# A helical binder against a tropinone reductase-like protein

A protein surface that mixes charged and nonpolar side chains asks two things of a binder: cover the greasy patches, and leave no polar group buried without a partner. This site poses that problem on a tropinone reductase-like protein from flowering plants (Mesangiospermae), and the binder is an 88-residue miniprotein.

Target sequence: MTALITGGTRGIGYAIVEELAELGAIVHTCSRNQTELNERLQEWEGKGFRVSGSVCDLTSRAQREKLTETVSSLFEGKLNILVNNAATVALKAPTNYTAEDCSSILQTNFESPYHLCQLAHPLLKASGRGSIIFISSVAGLISLPHMSVYAATKGAINQVTKNLACEWAKDNIRTNAVAPWTVRTSVRPILEPDNPMATAYPQLLARTPLHRIAEPDEVSPLVAFLCLPAASYITGQVICVDGGFSVNGF

Starting binder sequence: MRREFRRLRRAARSLAVYIREVLPNGGGEDDDEDIVYLLRRHIERFQEFIQAAEDDGDDDDDDEDIRIARRYVRALRRVRAAFRRRLQ

Modelled complex:
Amino acid sequence: MTALITGGTRGIGYAIVEELAELGAIVHTCSRNQTELNERLQEWEGKGFRVSGSVCDLTSRAQREKLTETVSSLFEGKLNILVNNAATVALKAPTNYTAEDCSSILQTNFESPYHLCQLAHPLLKASGRGSIIFISSVAGLISLPHMSVYAATKGAINQVTKNLACEWAKDNIRTNAVAPWTVRTSVRPILEPDNPMATAYPQLLARTPLHRIAEPDEVSPLVAFLCLPAASYITGQVICVDGGFSVNGF
Amino acid sequence: MRREFRRLRRAARSLAVYIREVLPNGGGEDDDEDIVYLLRRHIERFQEFIQAAEDDGDDDDDDEDIRIARRYVRALRRVRAAFRRRLQ
Repeated sequence: MTALITGGTRGIGYAIVEELAELGAIVHTCSRNQTELNERLQEWEGKGFRVSGSVCDLTSRAQREKLTETVSSLFEGKLNILVNNAATVALKAPTNYTAEDCSSILQTNFESPYHLCQLAHPLLKASGRGSIIFISSVAGLISLPHMSVYAATKGAINQVTKNLACEWAKDNIRTNAVAPWTVRTSVRPILEPDNPMATAYPQLLARTPLHRIAEPDEVSPLVAFLCLPAASYITGQVICVDGGFSVNGF
Repeated sequence: MRREFRRLRRAARSLAVYIREVLPNGGGEDDDEDIVYLLRRHIERFQEFIQAAEDDGDDDDDDEDIRIARRYVRALRRVRAAFRRRLQ
């Protein structure tokens, strides 16, 4: 079982790399940061995981092509799993987004994963049992303040999930999305007094039925499960991992 | 200046919501260190507001806001002291 995971050196991506590697997958990942990537690769080698990595700026079409060529060479033209996890966000009032903000977010969150799906399609098809996972967000399903452009990209990814699931079923490729709410990183940045979300984020957390922030390893098991033969009839789904946040009307 | 002060008050009240409603359900020692850090940052912003309001020289309207800001600083310092003891 072979996998490509974008943005695997931190957060949810890191947890997904470990989850799949622990199931015996041979994993390739990427990051923009060579030093961080090297540290993670050393750590994973020490755990006995079969993980390799490339430095890749996913905003570059040429670097996405090179990444896919590397993956094809490593996995002899076949890939079982593609996880599109890398994403960026800018928290601003709607009137404060610049054209550059919008372009950057759309490029990273939509163009990049879509192009990677195109490049990976022959590899996924050749495996005879392909699986694509998009890491989406509850922000693509319900409104959250200060996230309008980011949310639009995740709504678009939710629709791409459905389209690829239907259009690539003939190629034995399943396509699903996992939509987290909030996942543990340091809370310092988002609760800084000057952060636009500082006035809203705690109240949103308090409305979450489970009343806490999720850990990255509470998201990764579903991602891994959706890639397994046990999920063979699950395609075209957007599944929330959100502590009940998106279904609470009270 | 008044819009900024209202925003600072809302941010501080939201931090209080986090401490009361969220932190007990999933935090650890790392969360307590984050709370001490954040309390310091919020205190600093109120102190900057107080200094700017005193420098502006418009005493009537600013005096009430300064008094309120000082009250926030005292309350936030009290909470920070409690969290610092939890870390020891």

All structures and binding outcomes here come from computer predictions, not from experiments.

The target's helices present nonpolar V187, L191, A198, P202, L205 and A206 alongside polar R188, T199 and Q203. Its loops add R184, E192, P193, D194 and H211. In the starting model, binder helix 1 runs past target T199 and P202 toward H211, while helix 2 follows the stretch from R184 to D194. Each mutant is built on the running best and compared with it. Replacements always refer to the binder.

## Helix 1, from target T199 to H211

E21D leaves computed binding about the same. Binder E21, on helix 1, rests against target A206, whereas the shorter aspartate only grazes Y201 and L205. Nearby contacts reshuffle: binder Y18 trades target P202 and L205 for V187 and Y201. Neither acid forms a salt bridge, which may be why its length matters little. The starting design remains the running best.

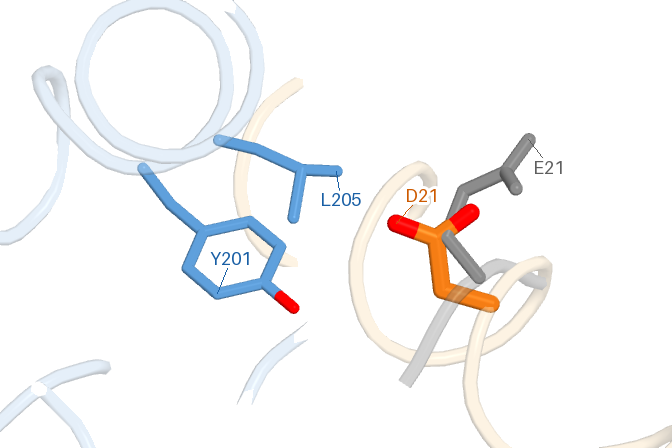
E21D near target Y201 and L205, with the old binder laid onto the new pose; in the close-ups, the old side chain is gray, the new one orange and target residues blue. Dashes in these pictures mark polar contacts in a single prediction; the text counts only contacts that most of the models share.

A11G is computed to be unfavorable. The binder's alanine, on helix 1, only brushes target P193, A198 and T199, yet with glycine the model cannot place the binder reliably. Such light contacts hardly explain the result. Glycine makes a backbone more flexible, so a less stable helix is a plausible cause.

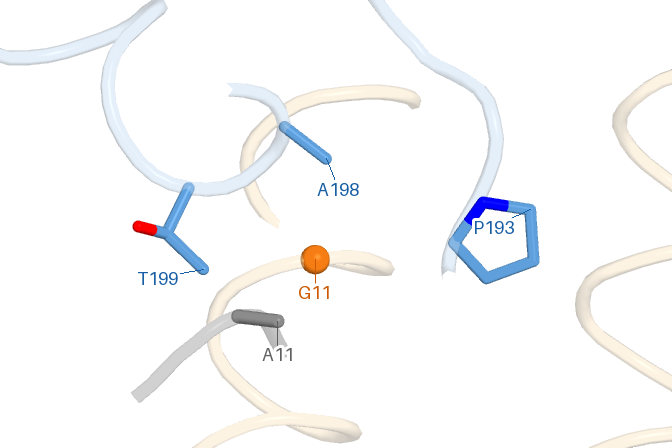
Position 11 in A11G, with target P193, A198 and T199.

The N25Y mutant scores below the running best. At the end of helix 1, binder N25 lies against target H211 and hydrogen-bonds to its backbone. Tyrosine keeps the packing but loses the bond, and a new salt bridge between binder R41 and target D194 does not make up the difference. A compact amide appears better suited to reaching this loop's backbone.

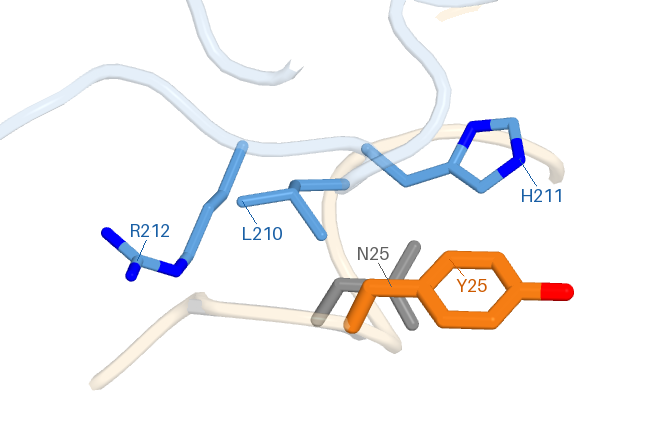
N25Y beside target L210, H211 and R212.

With S14K, computed binding goes down sharply. Binder S14, in the middle of helix 1, nestles against target T199 and P202 and hydrogen-bonds to both Q203 and the T199 backbone. The lysine mutant has no dependable docked arrangement, suggesting that a long, charged side chain cannot fit where the serine does.

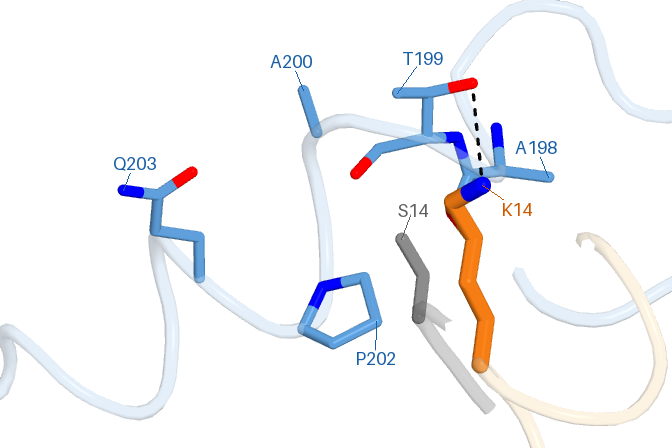
S14K with target A198, T199, A200, P202 and Q203.

## Helix 2, along target R188 to P193

H42Y is computed to be favorable. Binder H42, on helix 2, hydrogen-bonds to the backbone of target L191 and leans on P193. Tyrosine preserves both interactions and also packs against E192, although binder R10 loses its packing on target T199 and binder R45 its packing on D194. The larger ring probably helps by covering more of the loop while still satisfying the backbone. This mutant becomes the running best.

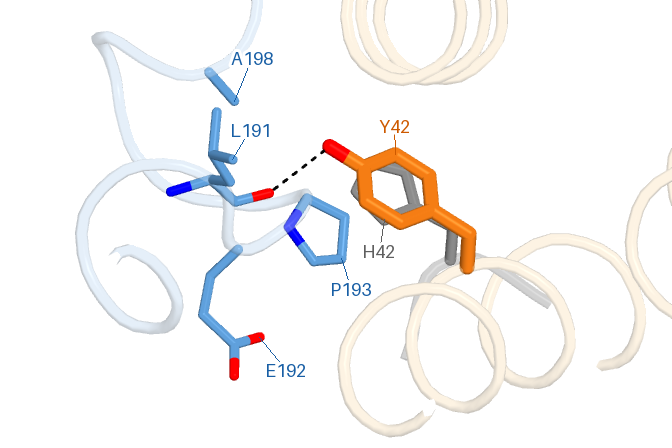
H42Y with target L191, E192, P193 and A198.

L38A makes the design less likely to bind, by the model. Binder L38, a turn away on helix 2, touches both R188 and L191 of the target, but alanine reaches only L191. Binder Y42 also loses its backbone hydrogen bond, despite some added packing along helix 1. Arginine has a hydrocarbon stem beneath its charged tip, and leucine's bulk seems useful for covering it.

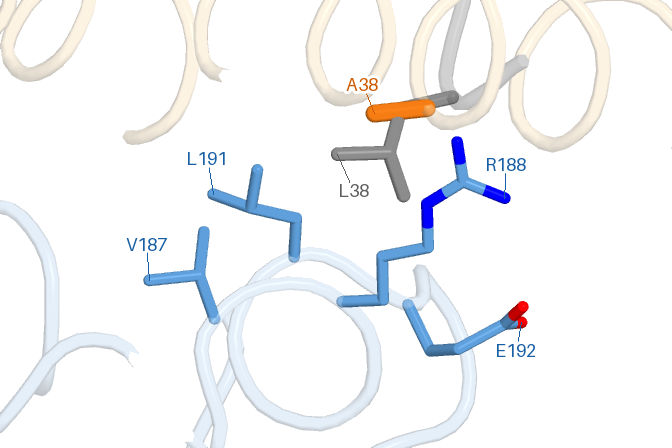
L38A with target V187, R188, L191 and E192.

E33D is computed to be roughly neutral. Glutamate and aspartate at this helix 2 position both make only glancing contact with target R188. The charge is conserved and there is little packing to lose, so the running best keeps E33.

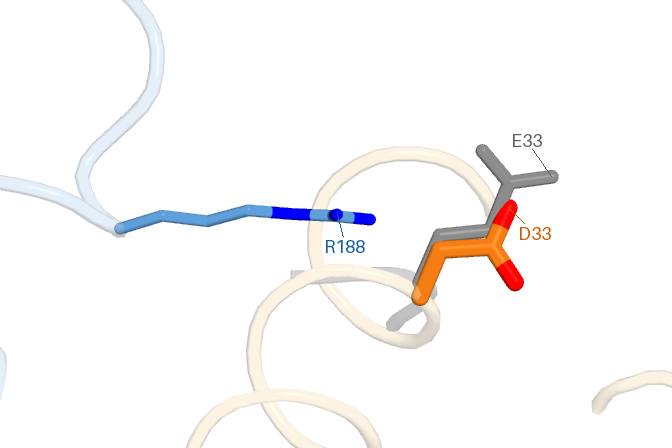
E33D beside target R188.

## The face of helix 1 around target P202

The double mutant V17E/D30A scores below the running best. Binder V17, on helix 1, packs against target Q203 in the running best, while the glutamate meets Y201 in a shifted pose. Binder S14 gains a bond to the target's A198 backbone but loses P202 and its bond to Q203, and binder Y18 also leaves P202. Position 30, on helix 2, has no persistent target contact with either residue. A charge on the packing face is the likelier culprit, but the replacements are not separated.

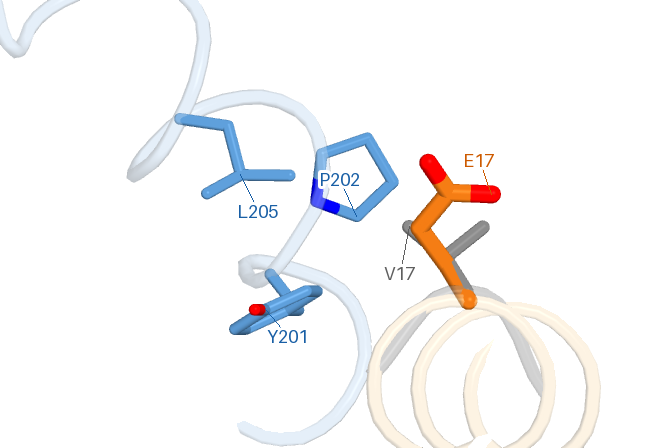
V17E with target Y201, P202 and L205, the old binder laid onto the new pose.

S14L is computed to be strongly unfavorable. In place of serine's close fit against target T199 and P202 and its hydrogen bonds, leucine gives no trustworthy pose. Leucine is uncharged, so lysine's charge cannot be the whole problem at this position. Both are much larger than serine, which points to a lack of room.

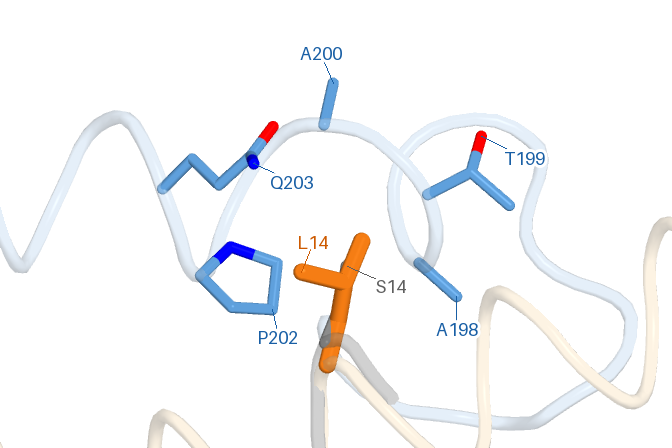
S14L among target A198, T199, A200, P202 and Q203.

Computed binding goes down with Y18I. The binder's tyrosine, on helix 1, spans target L191, P202 and L205, whereas isoleucine touches L191 and Y201. Binder S14 is disturbed as well, giving up T199 and Q203 for a bond to the A198 backbone. Being nonpolar is apparently not enough here: the broad ring may be needed to bridge the patch and hold the helix in register.

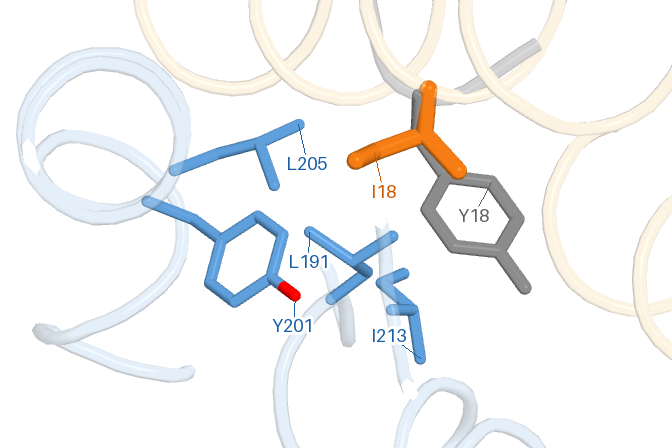
Y18I with target L191, Y201, L205 and I213, the old binder laid onto the new pose.

By the model, S14A/D30A is less likely to bind. Alanine at binder position 14 still fits against target T199 and P202, but has no hydroxyl to bond with the T199 backbone or Q203. A30 just grazes target V187. Elsewhere, binder E29 gains contacts with R184 and V187, while binder N25 loses its bond to H211 and D31 its salt bridge with R184. The milder drop than with lysine or leucine fits a site that wants a small, hydrogen-bonding residue, though D30A may share the blame.

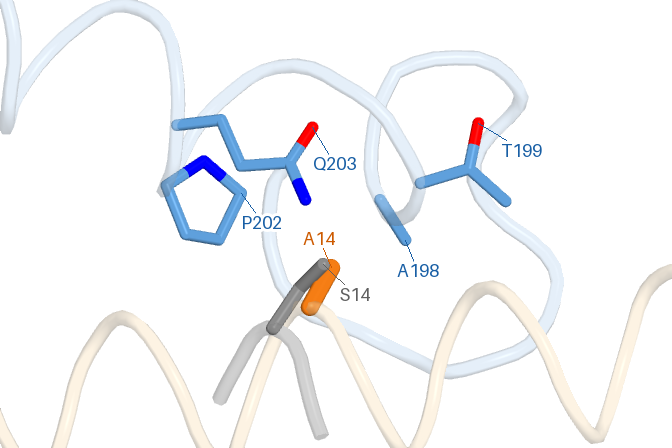
S14A with target A198, T199, P202 and Q203.

## Charged contacts, from target R188 to D194

D34E/R41K is computed to be unfavorable, although both replacements conserve charge. On helix 2, binder D34 packs against target V187 and R188 and forms a salt bridge with the latter, but glutamate scarcely touches either. Binder R41 lies along target E192 and P193 and pairs with E192, while lysine retains only the P193 contact. Salt bridges depend on reach and geometry as well as sign. Either loss could account for the drop.

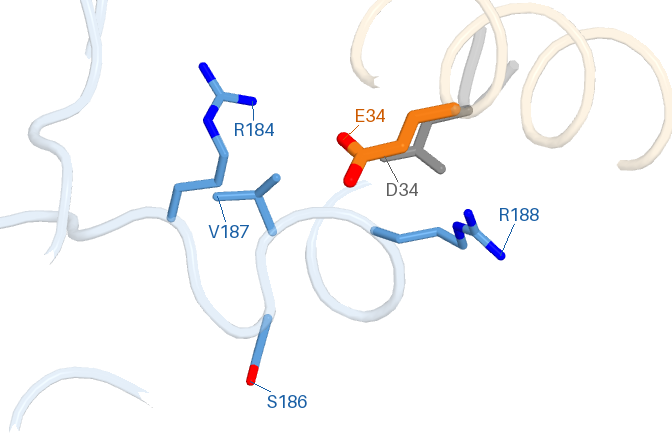
D34E with target R184, S186, V187 and R188.

R7K/R41H scores far below the running best. Binder R7, early in helix 1, hydrogen-bonds to the backbone of target P193 and forms a salt bridge with D194, while R41 pairs with E192. The mutant yields no reliable complex. Lysine offers fewer hydrogen-bonding directions than arginine, and histidine is shorter and mostly neutral. Both helices may therefore lose their grip on this acidic loop, though the individual costs are unknown.

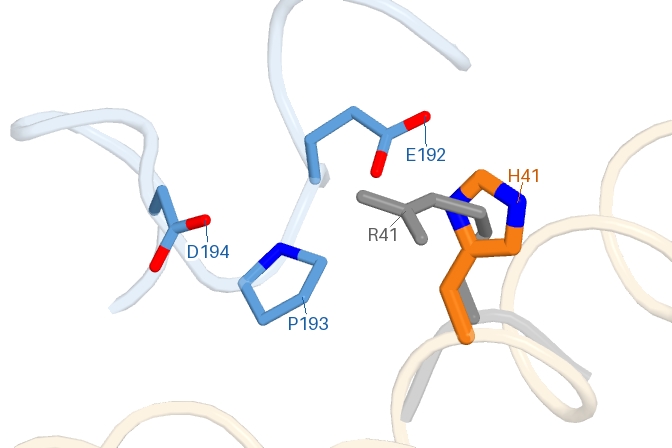
R41H with target E192, P193 and D194.

For R7Y/L38A, computed binding goes down steeply. Tyrosine at binder position 7 abandons target P193 and D194, instead bonding to the N195 backbone and packing on T199. A38 again reaches L191 but not R188. Since L38A alone costs less, the loss of R7 probably adds to the damage, even though binder R41 picks up a salt bridge with D194.

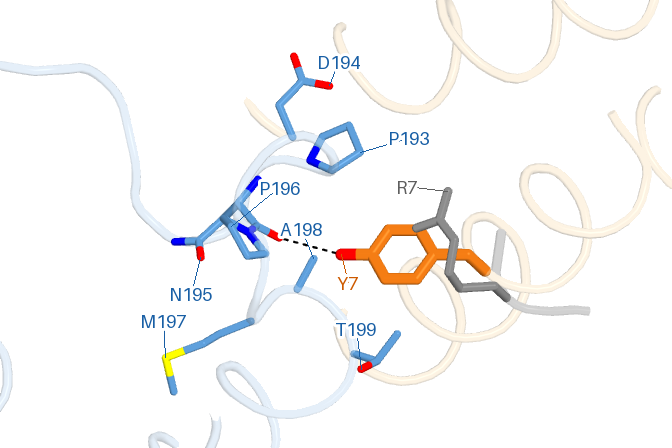
R7Y beside the target stretch from P193 to T199.

## The edges of the site, at target H211 and E192

E21I/E54L scores above the running best and takes its place. Binder E21 by now makes only faint contact with target A206 and H211, whereas isoleucine packs against L205 and A206. Binder Y18 adds target V187, while binder V17, V22 and N25 each shed some packing. Position 54, on helix 2, has no lasting contact with the target before or after. Matching a nonpolar side chain to a nonpolar patch is the natural explanation, but an effect of E54L on the binder's own fold cannot be excluded.

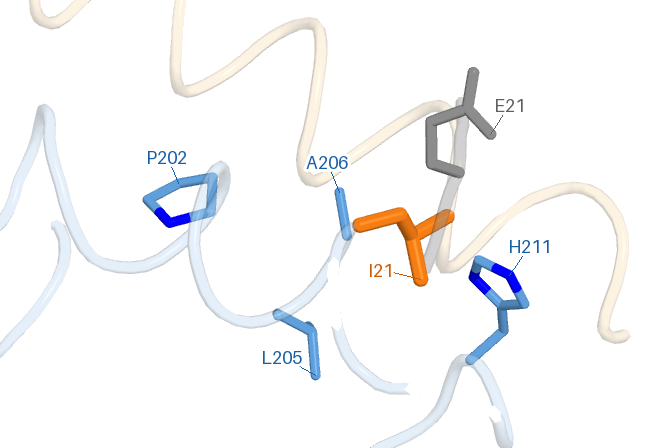
E21I with target P202, L205, A206 and H211.

Adding P24E makes the design more likely to bind, by the model. The binder's proline, near the end of helix 1, has no consistent contact with the target, while glutamate reaches out to hydrogen-bond with H211. The gain may come from that bond, from removing a proline that strains the helix, or from both. P24E is carried into the running best.

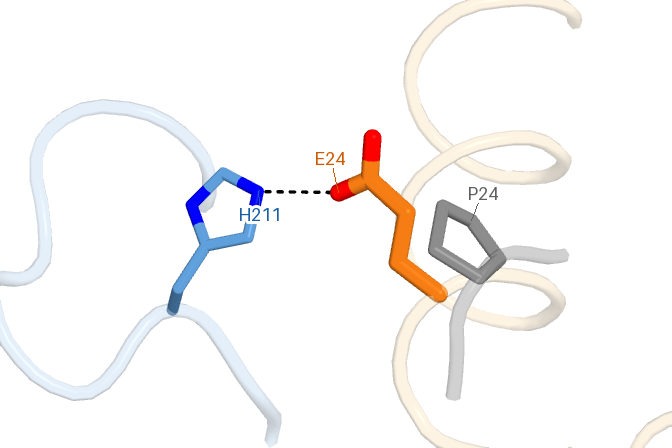
P24E beside target H211.

With R10K/Y37F, computed binding is essentially unchanged. On helix 1, K10 packs against target T199, which R10 only skims. On helix 2, F37 keeps the tyrosine's contact with target R188 but loses E192, including the hydrogen bond. Binder R7 gains bonds to the target's P193 and N195 backbone, while the S14 bond to Q203 and the contacts of binder I21 and E24 with H211 disappear. Gains and losses may cancel, so no single bond can be judged from this mutant. Neither replacement is kept.

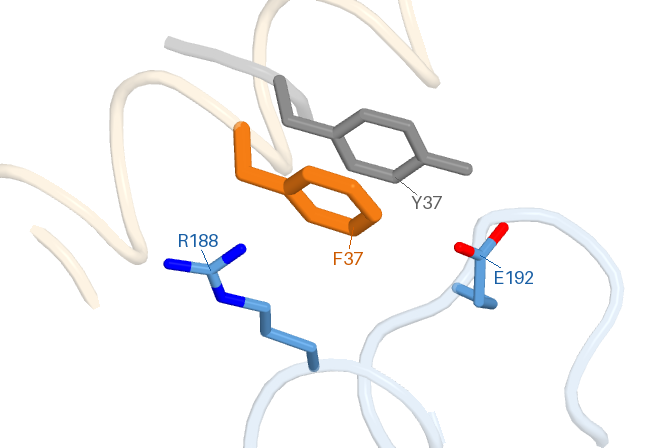
Y37F with target R188 and E192.

## What this target wants from a binder

The best design overall carries E21I/P24E/H42Y/E54L. It scores far above the starting design, and its interface is predicted with confidence.

Final binder sequence: MRREFRRLRRAARSLAVYIRIVLENGGGEDDDEDIVYLLRRYIERFQEFIQAALDDGDDDDDDEDIRIARRYVRALRRVRAAFRRRLQ

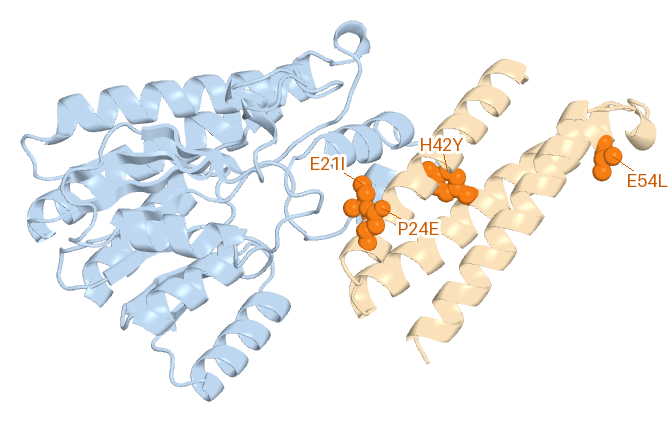
The whole final complex, with the target pale blue, the binder pale orange and the side chains that differ from the start as orange spheres.

On binder helix 1, the predictions favor a small, hydrogen-bonding serine at position 14, against target T199, P202 and Q203. Beyond it they favor a broad aromatic Y18 over target V187, L191, P202 and L205 and, less certainly, nonpolar V17 and I21 along P202 to A206. At the end of the helix, polar E24 and N25 suit the side chain and backbone of target H211.

On binder helix 2, they favor the bulk of L38 against target R188 and L191, and a tyrosine at position 42 that covers E192 and P193 while bonding to the L191 backbone. Complementary charges surround this core: binder D31 and D34 meet target R184 and R188, while binder R41 and R45 meet E192 and D194. R7 on helix 1 also appears worth keeping near that acidic loop.

The predictions argue against large residues at binder position 14, glycine at 11, tyrosine at 25 and smaller side chains at 18 or 38. Mutants that alter the salt-bridging residues also fare worse, even when charge is conserved, although those replacements come only in pairs. Position 33, and positions 10 and 37 changed together, appear to tolerate conservative replacements.